# Design review: a minibinder for a putative pre-16S rRNA nuclease

The target was a putative pre-16S rRNA nuclease from Candidatus Moranbacteria.

Target sequence: MEDKKNYLGIDWGATNIGVALAHSETGVALPLRTLPNDKNTVAILGDIIVSENIGTVVIGKPSYEHQEEKEHPGETLGKLLAEQFSIQVEYQNEMFTTKMAQANLLEQGIKHSSKNNDEEAARIILQEWLAKKES

Starting binder sequence: SNYIVRMLQRQYRTIVRKAKEEATLKKILRYLLPAIKMYRDNFREAGDTRAVRELEELIRIVEKKIQ

Folding the sequences together gives this model.
Amino acid sequence: MEDKKNYLGIDWGATNIGVALAHSETGVALPLRTLPNDKNTVAILGDIIVSENIGTVVIGKPSYEHQEEKEHPGETLGKLLAEQFSIQVEYQNEMFTTKMAQANLLEQGIKHSSKNNDEEAARIILQEWLAKKES
Amino acid sequence: SNYIVRMLQRQYRTIVRKAKEEATLKKILRYLLPAIKMYRDNFREAGDTRAVRELEELIRIVEKKIQ
């Protein structure tokens, strides 16, 4: 009997990557950190994947059915992670997820850095995907 | 009612209910605690003293559970 692997959520941005984590036993998505989006991003995510026993990475897909390009940069990241770390990569439509994160924070009167937004967006992406998985 | 406070309270209850072992419970709560503190600090800056008070109670509960 093998242990269930955990889940990582990613909010891809050109400047920053929001990261969230959910332990498989609880299914509760928690914000983890914000990473700069640079040449070290894949290596840092790989360290997280190993240290947190990640089996599935869920990446937000902000553009859907627009027919502009076949591949979003977040999908490029997803392919690299799947190839290098033998993990599953799933995509979550985030048409409203980032707006919901921003609206929730603003509605509660929270003033925040972009890091808070990125981590909260990643958490929402992951939590919504997990909710759909259970239904 | 404060959506963020209720969400954090629900996350705590779910983690406690579903974690099977004390070691796993404490590991997950160590990720939850900084998130609660971040929101508490944000509400403090915003002047929402009720949210701060509620989250400080949750922080105390989580810290005790981790000990």
């Amino acid at each position: 009997m093998e242990d269930k692997k955990n889940y990582l959520g990613i909010d891809w941005g050109a400047t920053n990557i929001g990261v969230a984590l959910a332990h498989s036993e609880t299914g509760v998505a928690l914000p983890l950190r914000t990473l700069p989006n640079d040449k070290n991003t894949v290596a840092i995510l790989g360290d997280i994947i190993v240290s947190e026993n990640i089996g599935t990475v869920v990446i937000g897909k902000p553009s859907y059915e627009h027919q502009e390009e076949k591949e979003h940069p977040g999908e490029t990241l997803g392919k690299l992670l799947a190839e290098q770390f033998s993990i599953q990569v799933e995509y979550q439509n985030e048409m409203f997820t980032t707006k919901m994160a921003q609206a929730n924070l603003l509605e509660q009167g929270i003033k925040h850095s972009s890091k808070n937004n990125d981590e909260e967006a990643a958490r929402i992406i992951l939590q919504e995907w997990l909710a759909k998985k259970e239904s | 009612s404060n959506y963020i406070v209720r969400m954090l309270q629900r996350q705590y209850r779910t983690i406690v209910r579903k974690a099977k072992e004390e070691a796993t419970l404490k590991k997950i709560l160590r990720y939850l605690l900084p998130a609660i503190k971040m929101y508490r600090d944000n509400f403090r800056e915003a002047g929402d003293t009720r949210a701060v008070r509620e989250l400080e109670e949750l922080i105390r509960i989580v810290e005790k559970k981790i000990q």

All structures and outcomes below were computed rather than measured, so they remain plausible but untested predictions.

## The target's E25–V28 loop

The first round tried T14Y in binder helix 1, where threonine rested against target V28. The mutation was predicted to impair binding severely, and the starting design remained the running best. The variant could not be placed reliably on the target. A tyrosine ring may have been too large for the space beside V28.

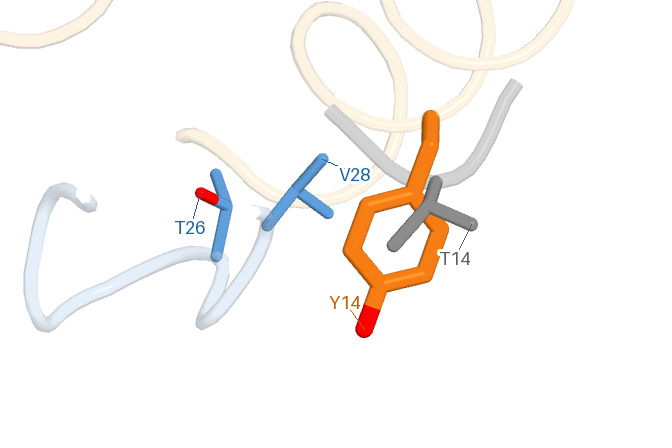
T14Y beside target T26 and V28, with the old side chain in gray, the new one in orange and target residues in blue. Each close-up shows one of several predicted models, with close polar atoms joined by dashes; the discussion ignores those that don't recur across predictions.

K20Y changed a binder loop lysine that lay against target E25 and hydrogen-bonded to it through its own backbone. The calculation strongly disfavored it and gave no dependable bound structure. Tyrosine has the same backbone groups, so the loss probably arose from the side chain, whose flexibility and positive charge had suited the acidic E25.

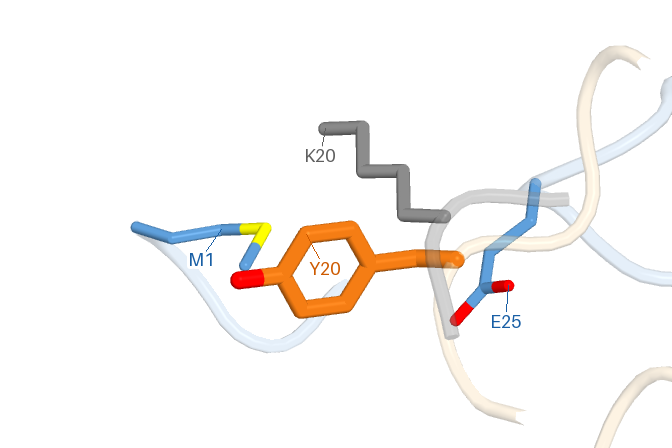
K20Y with target M1 and E25.

## Helix 1 and the target's E107–Q108 patch

I4T replaced a helix 1 isoleucine that only grazed target Q108. It was predicted to improve binding and became the running best. The threonine itself just brushed target E107 and Q108, but the backbone of binder Y3 gained a hydrogen bond to E107, binder N42 gained one to Q108, and binder Y39 traded contact with target I110 for Q108. A smaller, more polar residue may have let its neighbors settle against this polar patch.

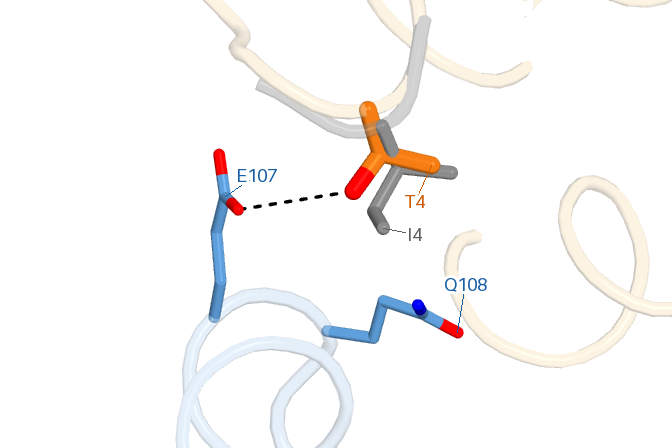
I4T with target E107 and Q108.

On that background, L8V shortened a helix 1 leucine that had no consistent contact with the target. The calculation favored the mutation, and the running best now carried both I4T and L8V. Valine had no consistent target contact either, yet binder M38 reached target P31 and binder N42 formed a hydrogen bond to target N116. The effect was presumably indirect, perhaps through the way the binder's helices fitted together.

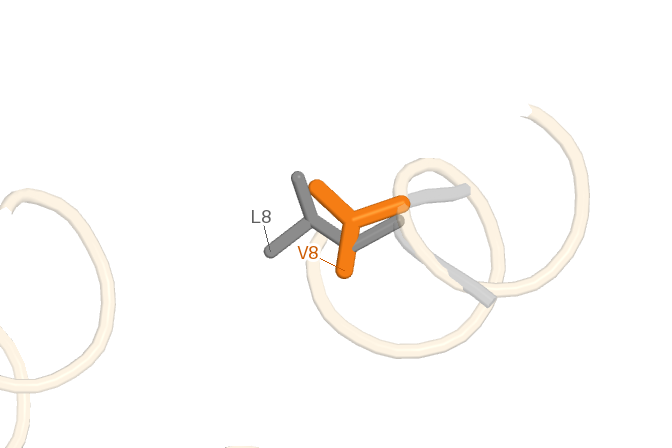
L8V, with no target residue near enough to be drawn.

## Around target H23 and T26, and the binder's N-terminus

The next round made I28Q in helix 2, where isoleucine nestled against target H23 and T26. This was predicted to be very damaging, and no credible pose emerged. The likely cause was the exchange of a branched hydrocarbon for a polar amide, which is costly to shield from water without a hydrogen-bond partner.

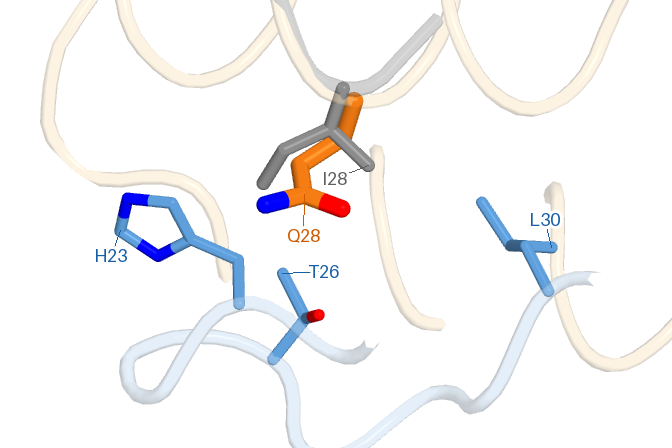
I28Q laid onto the earlier design's pose, with target H23, T26 and L30.

T24R put a long, positively charged side chain in place of a helix 2 threonine touching target H23. Predicted binding was essentially unchanged, so the mutation was not kept. Arginine left H23 to form a salt bridge with target E25, while binder I28 gained contact with E25 and binder Y31 with H23. Salt bridges exposed to water often add little, and this one may only have offset the lost threonine contact.

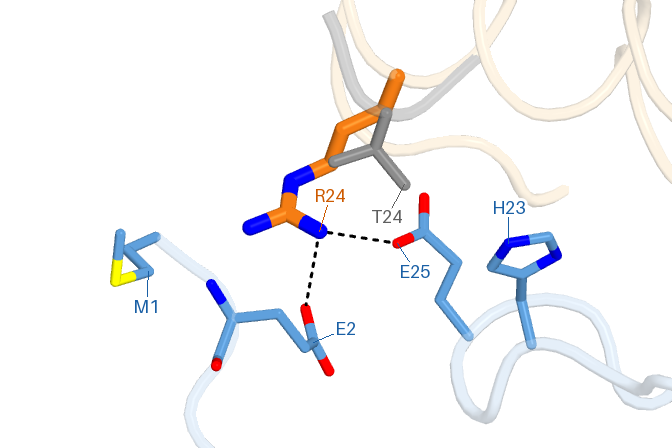
T24R with target M1, E2, H23 and E25.

Near the binder's N-terminus, N2D gave a negative charge to a loop residue that leaned on target E107. It was predicted to be tolerated without benefit, and the running best stood. Aspartate had no lasting target contact, and binder N42 lost its hydrogen bond to target N116. Repulsion from E107 could explain the withdrawal, but the original contact apparently mattered little.

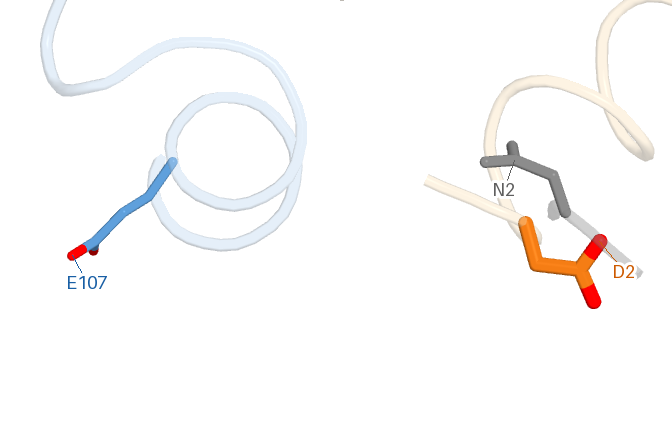
N2D with target E107.

I28G removed the binder side chain that met target H23 and T26. The calculation disfavored it heavily and could not settle on a bound arrangement. Together with I28Q, this suggested a need for nonpolar bulk here, although glycine may also have destabilized helix 2.

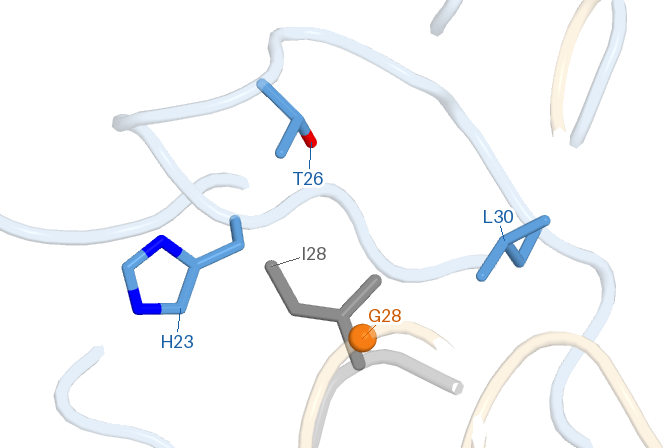
I28G laid onto the earlier design's pose, with target H23, T26 and L30.

In helix 1, K18M exchanged a lysine lying against target T26 for an uncharged residue of similar length. It was predicted to impair binding. Methionine still touched T26, but binder M38 parted from target P31 and binder N42 lost its bond to target N116. The lysine's charge may have complemented nearby target E25 and E134, though the local contacts did not explain the result.

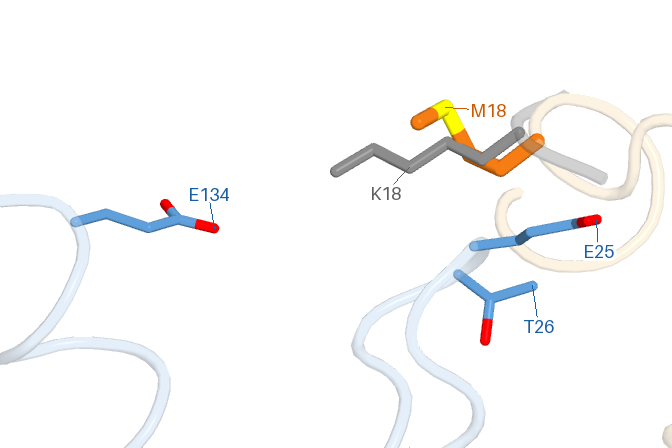
K18M with target E25, T26 and E134.

## The target's L30–L32 strand and its surroundings

M38E introduced an acid where a helix 2 methionine contacted target P31 and N116. The calculation disfavored the change. Glutamate gave up those contacts and sat near target E119, and the hydrogen bond from binder N42 to N116 disappeared. Lost nonpolar contact and repulsion between like charges probably both contributed.

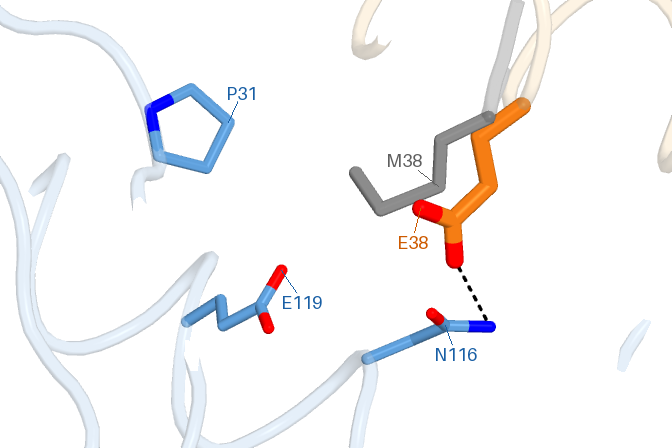
M38E with target P31, N116 and E119.

A35M enlarged the helix 2 alanine that sat against target P31. The mutation was predicted to be highly damaging. Methionine reached target L30 as well as P31, and binder E45 gained a salt bridge with target K111. However, binder Q11 lost its hydrogen bond to the backbone of target A29, binder M7 left target R123, and binder M38 left P31. The extra bulk seemed to wedge the surfaces apart, costing more than the new contacts returned.

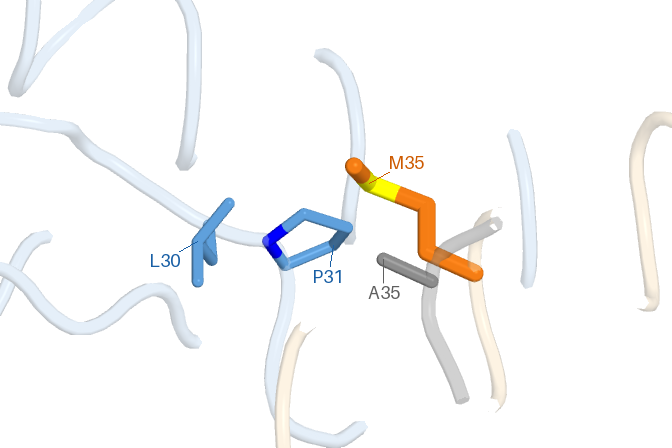
A35M with target L30 and P31.

Q11Y replaced the helix 1 glutamine that lay along target V28 and hydrogen-bonded to the backbone of target A29. Binding was predicted to suffer greatly, and the variant's position on the target was uncertain. A rigid, bulky ring probably could not reproduce the amide's bonding geometry in the same space.

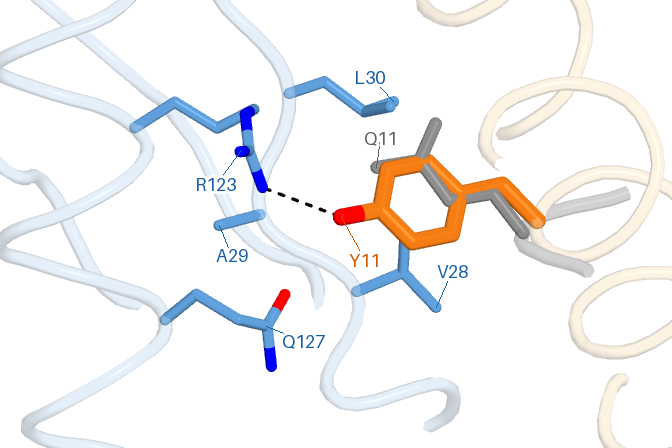
Q11Y with target V28, A29, L30, R123 and Q127.

L32F placed an aromatic ring at a binder helix 2 position where leucine met target L30. The calculation was indifferent, and leucine stayed in the running best. Phenylalanine preserved the L30 contact, and binder Y39 gained a hydrogen bond to target R123. Either hydrophobic side chain appeared adequate to cover L30.

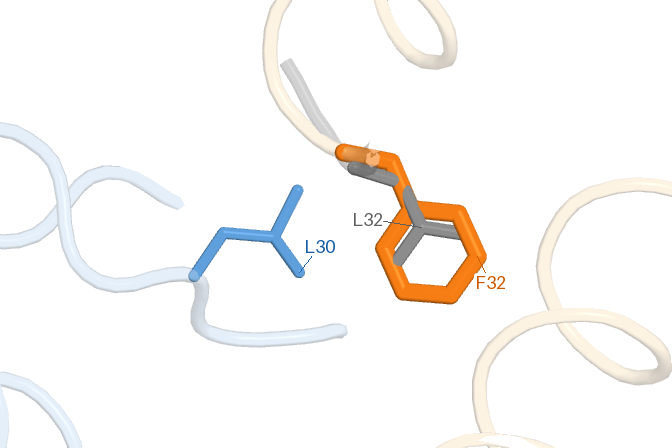
Binder mutation L32F with target L30.

Y31L altered the neighboring binder tyrosine, which touched target L21, L32 and E52 and hydrogen-bonded to E52. It was predicted to be tolerated, with no gain, and was not carried forward. Leucine contacted target L21 and L30, while the links from binder M38 to target P31 and from binder N42 to target N116 dropped out. Nonpolar contact with the target's leucines seemed sufficient without the bond to E52.

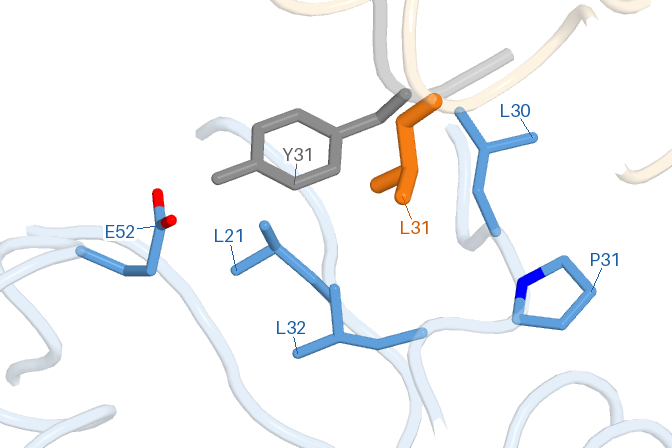
Y31L with target L21, L30, P31, L32 and E52.

I28V trimmed one carbon from the binder isoleucine facing target H23 and T26. Predicted binding stayed about level, leaving the running best unchanged. Valine held both contacts, binder T24 picked up target E25, and binder N42 lost its bond to target N116. Unlike glutamine and glycine, valine kept a branched, nonpolar surface, which was probably what the site required.

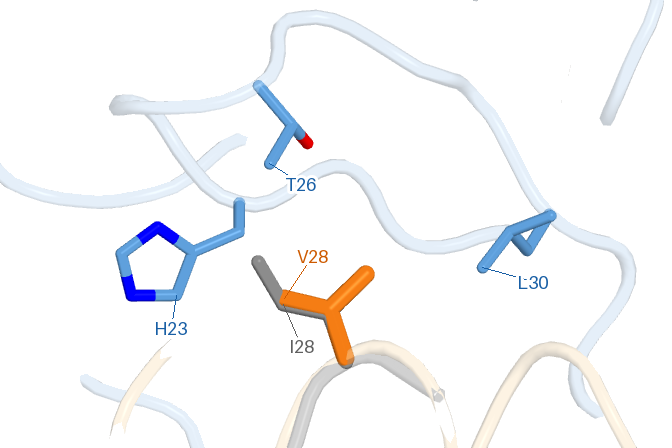
I28V with target H23, T26 and L30.

Q11E swapped amide for carboxylate on the binder residue that engaged target V28 and the A29 backbone. It was strongly disfavored by the calculation, which found no trustworthy pose. Glutamate has nearly the shape of glutamine but, when charged, cannot donate a hydrogen bond to a backbone carbonyl and is costly to bury. Read alongside Q11Y, this pointed to a need for a neutral donor of the proper size and reach.

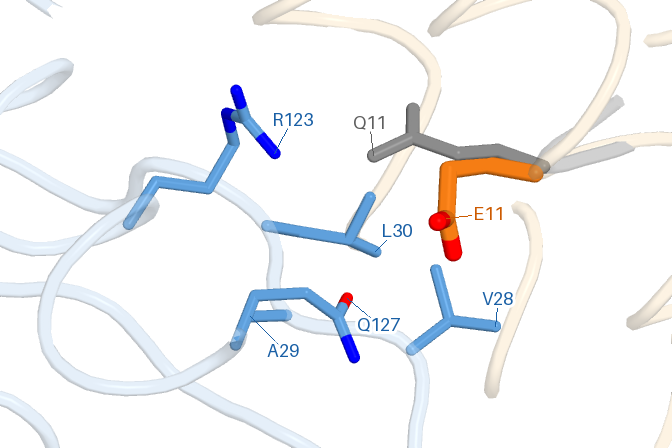
Q11E laid onto the earlier design's pose, with target V28, A29, L30, R123 and Q127.

A35I set a branched side chain in place of the binder alanine next to target P31. This was predicted to impair binding, though less than A35M. Isoleucine kept the P31 contact and binder T24 gained one with target E25, but binder Y31 no longer lay against target E52. As with methionine, binder M7 left target R123 and binder Q11 lost its bond to target A29. The repeated pattern suggested that a small residue here allowed helix 1 to approach closely.

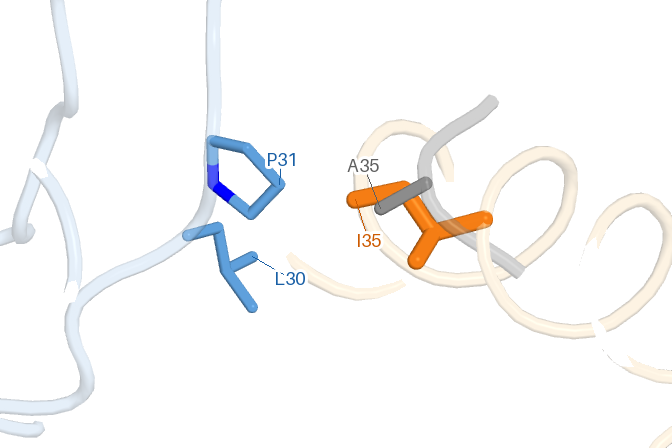
A35I with target L30 and P31.

## Helix 2 at the E107–Q108 patch

F43V removed a helix 2 ring that rested on target E107 and Q108. The mutation was predicted to be neutral and was not adopted. Valine still touched Q108, and their backbones formed a hydrogen bond. Binder S1 bonded to the backbone of E107 and the backbone of binder N2 also bonded to that residue, while binder M7 lost target R123. These polar contacts may have compensated for the missing ring.

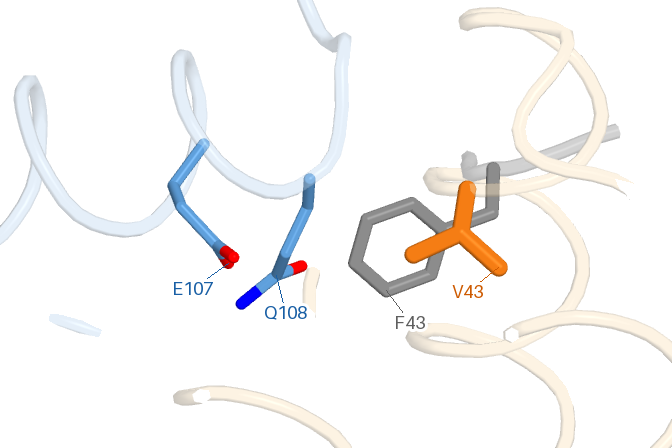
F43V with target E107 and Q108.

## The whole interface

The best design overall carried I4T and L8V and was predicted to bind far better than the starting design.

Final binder sequence: SNYTVRMVQRQYRTIVRKAKEEATLKKILRYLLPAIKMYRDNFREAGDTRAVRELEELIRIVEKKIQ

Its complex was modelled with confidence. Binder residues 11 to 20 followed the target's E25–A29 loop, while helix 2 ran from target H23 across the L30–L32 strand to the Q108–I110 region. Binder T4 hydrogen-bonded to target E107 in this model, binder K27 formed a salt bridge with target E52, and binder Y39 hydrogen-bonded to target E120.

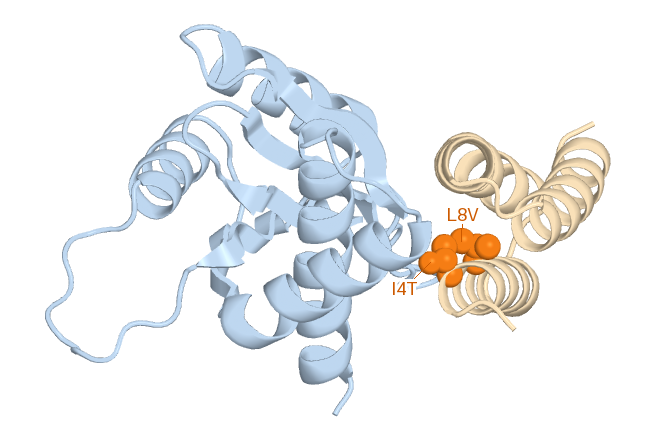
The final complex, with the target in pale blue, the binder in pale orange and the side chains that differ from the start as orange spheres.

The predictions favored a close fit around the target's H23–P31 stretch. On the binder, that meant glutamine at 11 to bond with the target's A29 backbone, a compact residue such as threonine at 14 beside target V28, isoleucine or valine at 28 against target H23 and T26, and alanine at 35 over target P31. Lysines at binder positions 18 and 20, near target E25, and methionine at 38 were each preferred to the single alternative tried.

Other binder positions were more permissive. Position 31 accepted tyrosine or leucine, 32 leucine or phenylalanine, and 43 phenylalanine or valine, while the charges introduced at 2 and 24 made little predicted difference. The gains came from smaller residues, threonine at 4 and valine at 8, which appeared to act largely by helping other residues meet the target.

The calculation argued against extra bulk at binder positions 11, 14 and 35, acids at 11 and 38, a polar or absent side chain at 28, and trading the lysines at 18 and 20 for uncharged, more hydrophobic residues.